User: A binder for the peptidase C39-like domain-containing protein from Streptococcus must cover exposed greasy and aromatic side chains while satisfying the polar groups among them. Which mutations help?

Target: MDATGCVPTTLAMVISGITGTEVLPTTVADYLYIHTNEFNKDGFGTSSRGIVRAAQHWDLTTETLFTASAVKEVLSQGHHVLGAVGTSIFAHYPVTHELVLKGYDNGKTYVRDPYNAANNGWYLVDYLFGVKSVDPTDNTEGSPFIAIKG

Starting minibinder: NLALIERNSRRFRRLLRSWRRNFKILKEAYERAMRTGSKEDKEAFNSRFIRFFDVNNQLVQLFPFVEKELAKDFLAEASKVLDEVKAMYKAIN

Predicted structure:
Amino acid sequence: MDATGCVPTTLAMVISGITGTEVLPTTVADYLYIHTNEFNKDGFGTSSRGIVRAAQHWDLTTETLFTASAVKEVLSQGHHVLGAVGTSIFAHYPVTHELVLKGYDNGKTYVRDPYNAANNGWYLVDYLFGVKSVDPTDNTEGSPFIAIKG
Amino acid sequence: NLALIERNSRRFRRLLRSWRRNFKILKEAYERAMRTGSKEDKEAFNSRFIRFFDVNNQLVQLFPFVEKELAKDFLAEASKVLDEVKAMYKAIN
Repeated sequence: MDATGCVPTTLAMVISGITGTEVLPTTVADYLYIHTNEFNKDGFGTSSRGIVRAAQHWDLTTETLFTASAVKEVLSQGHHVLGAVGTSIFAHYPVTHELVLKGYDNGKTYVRDPYNAANNGWYLVDYLFGVKSVDPTDNTEGSPFIAIKG
Repeated sequence: NLALIERNSRRFRRLLRSWRRNFKILKEAYERAMRTGSKEDKEAFNSRFIRFFDVNNQLVQLFPFVEKELAKDFLAEASKVLDEVKAMYKAIN
């Protein structure tokens, strides 16, 4: 369940923050389920392609991020990033976990963990990218780190 | 294939020794950074934090392909180590 609920929750947080209008995780999940094949396929969450399609539905643009430097750049520009991580201080194998990244200060970004607020705080971008998910579902765009732009 | 599992298990044991060594080095960097409070020592800790996870990730990628008992022992040890690493990171950053 947590893996299947992570992306709708993080994406709803980002969309609501950008648009200023409350968008519920269930609304995001319903879109992905009804209009894509990218949600809860075989019980395993939402693909990075699903993130891109859902963002487009709310008229937001995305950028797939293939390097830690690219992540730092978009964060320094004030954009949100959704990042899926594997084994790390946020998740233990075999679970992967979706995080919301916003803000940038000297190599660090503010992480919001939708399921464990005690993990919220400033983390090294190089660390977060280094523990990125290798799960095929999280990598359908080629990287599990996706910028959401307004 | 028992031969492949044995080969992977031999590599895994080498990585596990490196992982334990990297954890020890990380703890030493943590203790120094906590003692001095200096920017340089905090940066040294952060560099070692990243290096620790480089080794940790290699173990995670390999552990499904090794002897079951070895994998089980790693997962139990790693759970405790990662909790400690998280606490050290939060104290420095």

Advisor: Every structure and binding outcome here is a prediction, with no measured affinity behind it. Each round mutates the parent sequence, the best design so far. Residues are the binder's unless marked as the target's.

User: What does F to K at position 49 do?

Advisor: Predicted binding is weaker, so F49 stays in helix 2. Neither version docks reliably, so contacts cannot explain the difference.

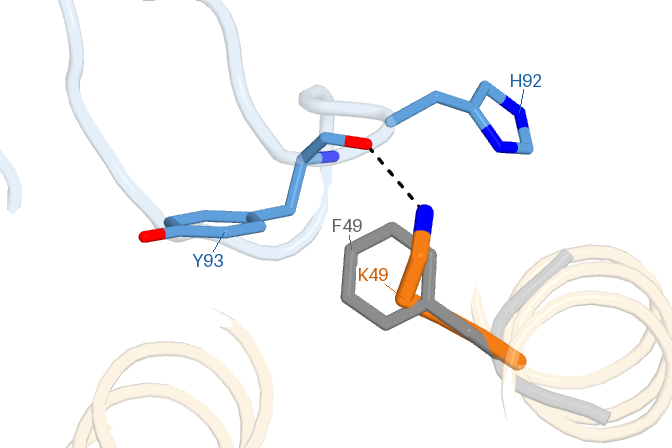
F to K at position 49 near target H92 and Y93, with the old binder laid onto the new pose (old side chain gray, new orange, target blue). Each close-up shows one of several predicted models, with close polar atoms joined by dashes; the text counts only contacts that most of the models share.

User: And N to Q at position 57 with F to L at position 63?

Advisor: The modelled interface improves greatly, and this becomes the parent sequence. The binder now has a defined placement: on helix 2, Q57 grazes target T87, G130, V131 and K132, while L63 rests against target Y93. Either mutation, or both, could be responsible.

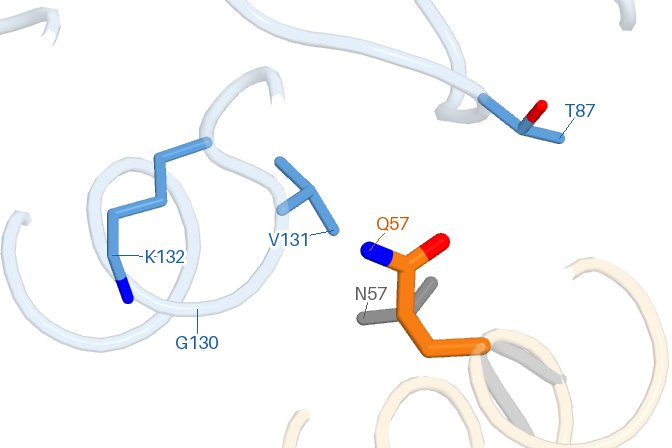
N to Q at position 57, with target T87, G130, V131 and K132.

User: What about I to S at position 50 with K to R at position 86?

Advisor: Predicted binding is much weaker, and both are dropped. In the parent, I50 lies against target D126 and Y127, while K86 in helix 3 contacts target I89 and hydrogen-bonds to target N119. The variant has no reliable placement. Serine may cover too little surface, or arginine's broader tip may fit poorly.

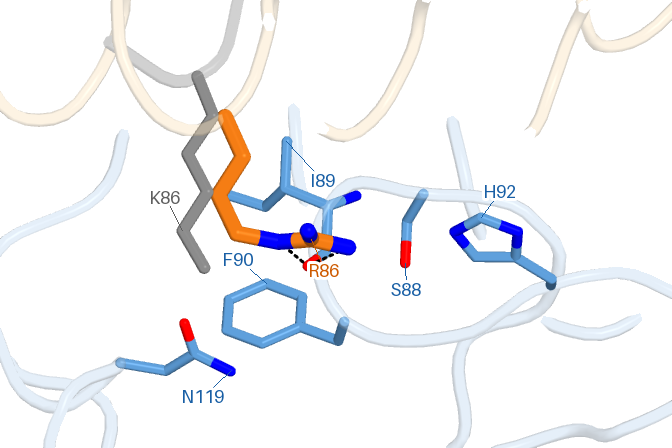
K to R at position 86, with target S88, I89, F90, H92 and N119.

User: How does N to Q at position 93 fare?

Advisor: Predicted binding is essentially unchanged, so N93 stays. Either amide at the binder's end hydrogen-bonds to target K108, though the variant loses Y89's bond to the backbone of target W122.

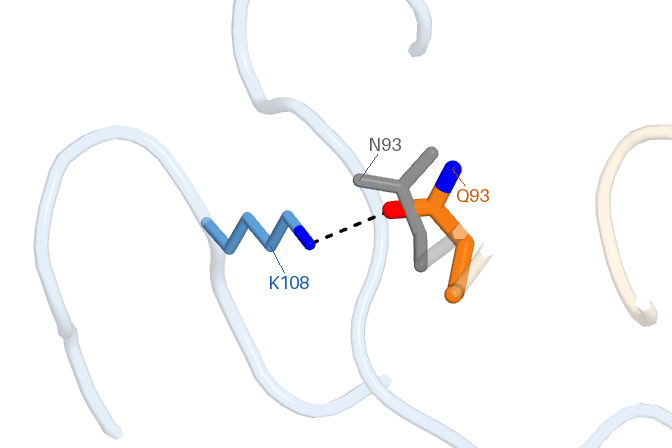
N to Q at position 93, with target K108.

User: And K to I at position 90 with N to H at position 93?

Advisor: The modelled interface holds about level, and the parent stands. Histidine keeps the hydrogen bond to target K108. Isoleucine cannot replace K90's bond to the backbone of target A118, which suggests that bond is dispensable.

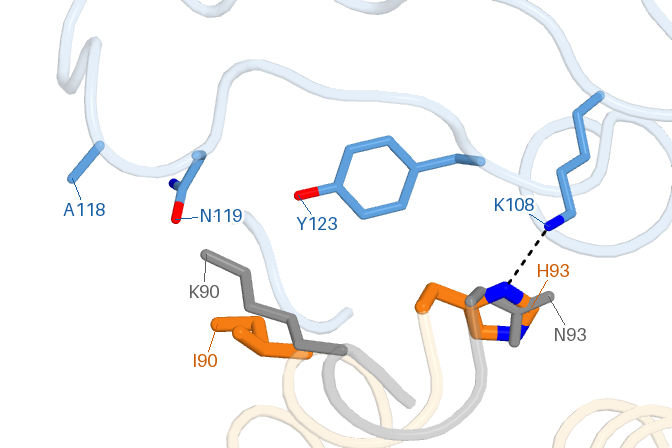
K to I at position 90 and N to H at position 93, with target K108, A118, N119 and Y123.

User: What happens with Y to V at position 89?

Advisor: It is predicted to destabilize the complex severely and is discarded. From helix 3, Y89 hydrogen-bonds to the backbone of target W122 and L124 and leans on target Y123. With valine, docking becomes uncertain, probably because it lacks both the ring's reach and the hydroxyl.

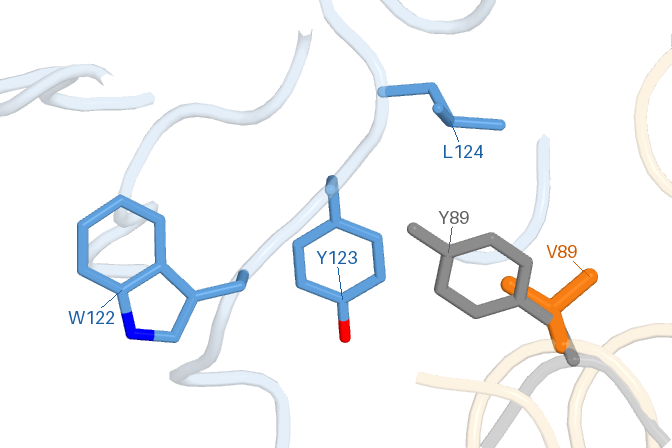
Y to V at position 89, with the variant laid onto the earlier pose beside target W122, Y123 and L124.

User: And S to P at position 79?

Advisor: Predicted binding is stronger, and P79 joins the parent sequence. Serine has no lasting target contact, whereas proline brushes target H92. Elsewhere, F49 gains contact with target I89, and L82 with target H92. Proline restricts the backbone, so it may adjust how helix 3 sits.

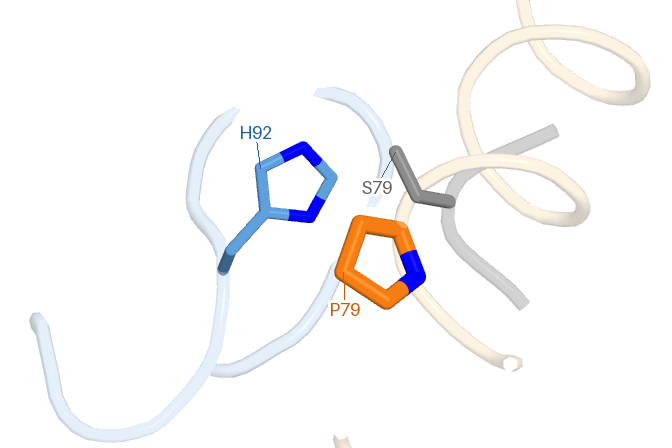
S to P at position 79, with target H92.

User: What does L to S at position 82 do?

Advisor: The modelled interface deteriorates sharply, so L82 stays. Leucine presses against target H92, while the serine variant finds no dependable placement. Serine is plausibly too short to fill that space.

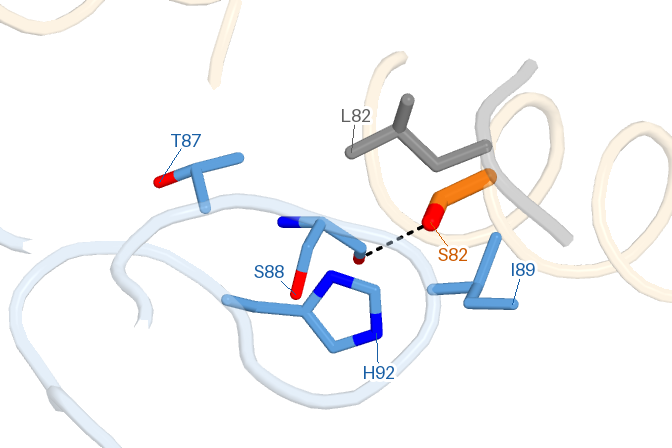
L to S at position 82, with target T87, S88, I89 and H92.

User: How about V to Y at position 60 with N to D at position 93?

Advisor: The pair is predicted to impair binding greatly and is dropped. Y60 touches target T87 and Y93, as valine does, and D93 turns the hydrogen bond with target K108 into a salt bridge. However, F49 loses target I89 and L75 loses target Y93. The bulky tyrosine may wedge the surfaces apart, though its effect is not isolated.

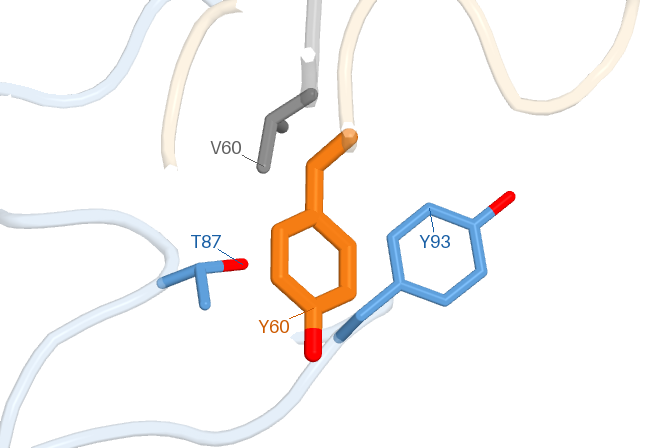
V to Y at position 60, with target T87 and Y93.

User: And Q to T at position 57 with L to Y at position 63?

Advisor: Predicted binding is far weaker, leaving the parent in place. There, Q57 hydrogen-bonds to the backbone of target K132 and L63 meets target Y93; the variant cannot be placed with confidence. Threonine may fall short, tyrosine may crowd the target's ring, or both.

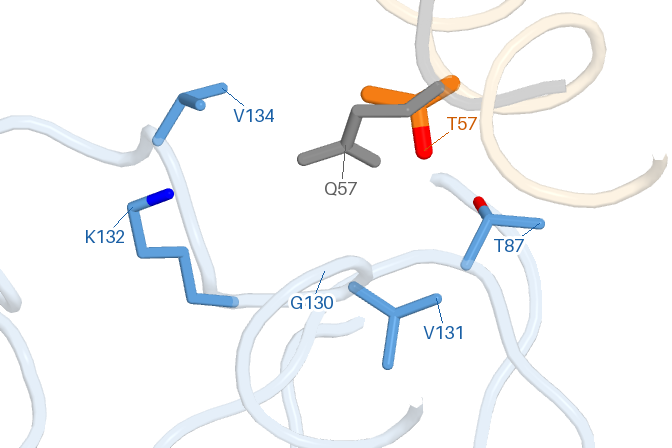
Q to T at position 57, with target T87, G130, V131, K132 and V134.

User: What about M to K at position 34 with A to V at position 76?

Advisor: Together they are predicted to improve binding, and both carry forward. Neither position, in helices 1 and 3 respectively, holds a target contact before or after, and Q57 loses its bond to target K132. The contacts do not explain this gain.

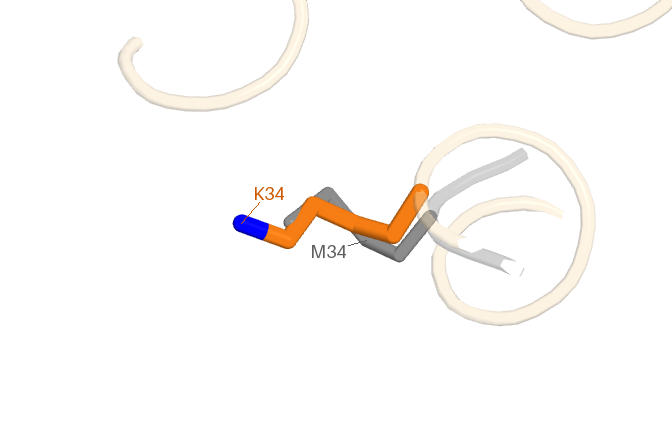
M to K at position 34, with no target residue close enough to draw.

User: How does F to G at position 53 fare?

Advisor: It is predicted to stabilize the complex and enters the parent sequence. F53 lies against target S88, I89, Y127 and V131, whereas glycine only skims target Y127, G130 and V131. V60 loses target Y93, but F49 gains target L124, I50 gains target D126, and N56 hydrogen-bonds to the backbone of target T87. Removing the ring may let helix 2 settle closer, outweighing glycine's usual cost in a helix.

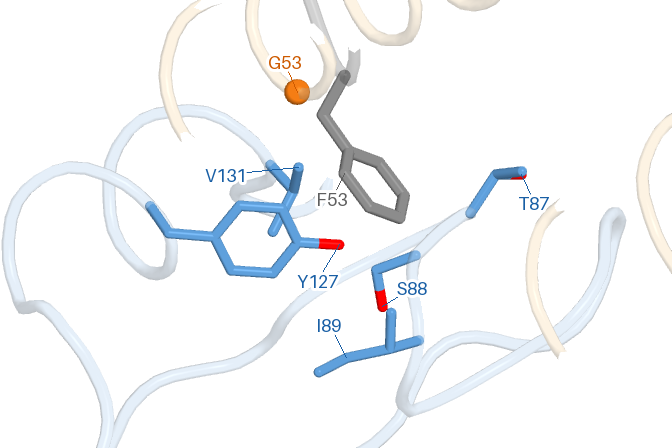
F to G at position 53, with target T87, S88, I89, Y127 and V131.

User: And Q to I at position 61 with L to A at position 75?

Advisor: Predicted binding hardly changes, and neither is kept. Either residue at 61 just grazes target V134. Alanine retains little of L75's contact with target Y93, a loss perhaps offset by a new hydrogen bond from K86 to the backbone of target I89.

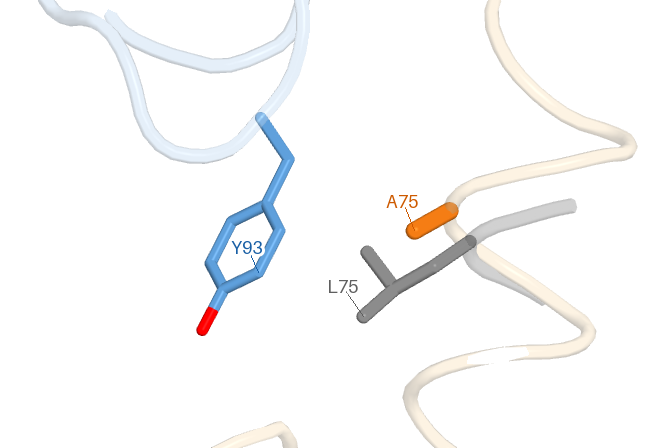
L to A at position 75, with target Y93.

User: What about Q to I at position 57 with D to Y at position 83?

Advisor: The modelled interface deteriorates, so the parent stands. In this parent, Q57 contacts target G130 and V131 and again bonds to the backbone of target K132. Isoleucine touches target K132 and V134 without that bond, and Y83 gives up D83's hydrogen bond to target H92. Although Q61 gains contact with target V134, either polar loss could account for the decline.

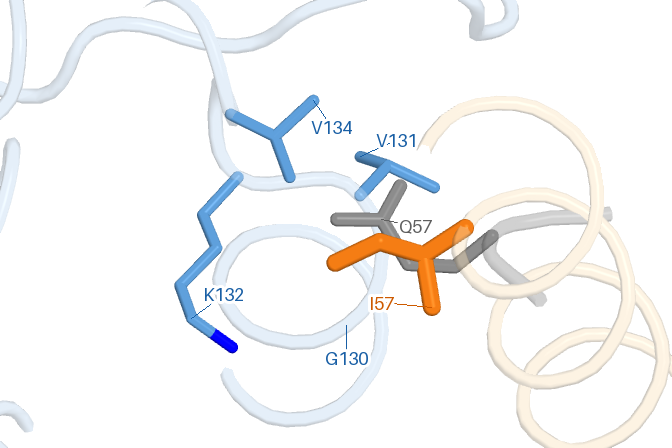
Q to I at position 57, with target G130, V131, K132 and V134.

User: And F to R at position 49 with L to A at position 75?

Advisor: They are predicted to destabilize the complex greatly and are discarded. F49 nestles against target I89, L124 and Y127, but R49 forms a salt bridge with target D30 in a different binding arrangement, where A75 has no lasting contact. Since A75 is tolerated alongside I61, the likelier cause is a charge aimed at a hydrophobic patch.

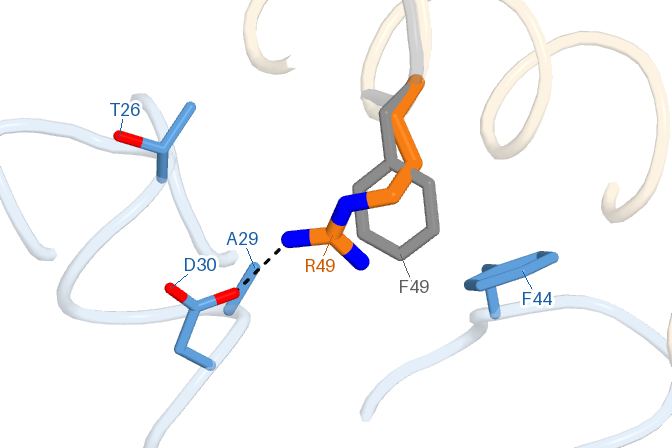
F to R at position 49, with the old binder laid onto the new pose near target T26, A29, D30 and F44.

User: What does L to Q at position 82 do?

Advisor: Predicted binding stays about the same, and leucine remains. L82 contacts target S88 and H92; glutamine keeps the former and hydrogen-bonds to the backbone of target I89. K86 also bonds to that backbone, while D83 loses its bond to target H92. Set beside the serine round, this suggests that size matters more here than greasiness.

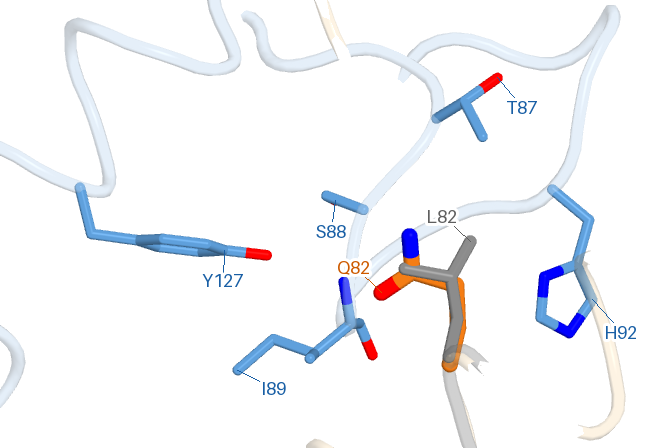
L to Q at position 82, with target T87, S88, I89, H92 and Y127.

User: And K to V at position 90?

Advisor: The modelled interface neither improves nor deteriorates appreciably, so K90 stays. Valine forfeits hydrogen bonds to target Y123 and the backbone of target A118. They probably add little, perhaps because water competes for them.

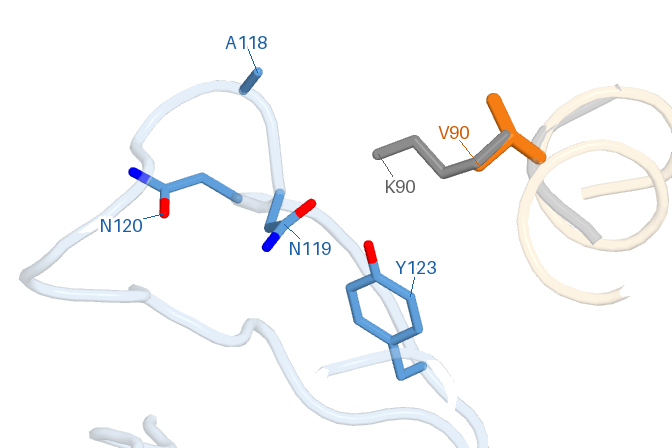
K to V at position 90, with target A118, N119, N120 and Y123.

User: Which design comes out best?

Advisor: Predicted binding is far stronger than at the start for the design carrying K34, G53, Q57, L63, V76 and P79, and its interface is modelled with confidence.

Best sequence: NLALIERNSRRFRRLLRSWRRNFKILKEAYERAKRTGSKEDKEAFNSRFIRFGDVNQQLVQLLPFVEKELAKDFLVEAPKVLDEVKAMYKAIN

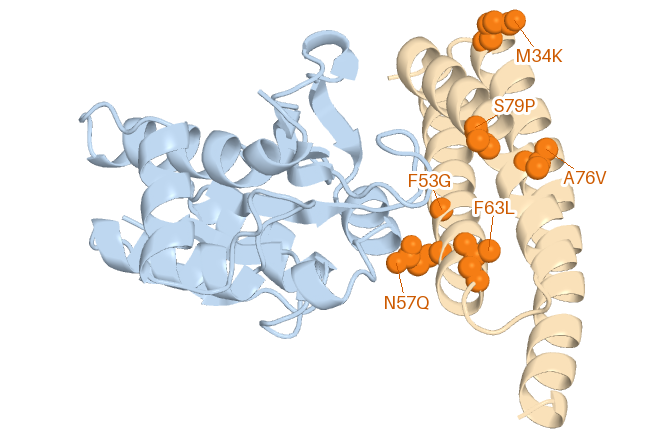
The whole final complex, with the target pale blue, the binder pale orange and side chains that differ from the start as orange spheres.

User: What does this target want from a binder?

Advisor: The predictions favor hydrophobic packing from helices 2 and 3, supported by hydrogen bonds to the target's backbone. F49 and I50 cover the patch formed by target I89, L124 and Y127, while Y89 supplies an aromatic ring and bonds to target W122 and L124. Position 82 suits leucine or the similarly sized glutamine, position 53 favors glycine over phenylalanine, and proline suits position 79 beside target H92.

Paired mutations give less certain support to aliphatic V60 and L63 near target T87 and Y93, and to hydrogen-bonding Q57, D83 and K86. Position 90 tolerates aliphatic replacements, and position 93 accepts glutamine or histidine.

The predictions disfavor positive charge at 49, small side chains at 82 or 89, and possibly tyrosine at 60 or 63. In these models, a new salt bridge does not make up for disrupted packing.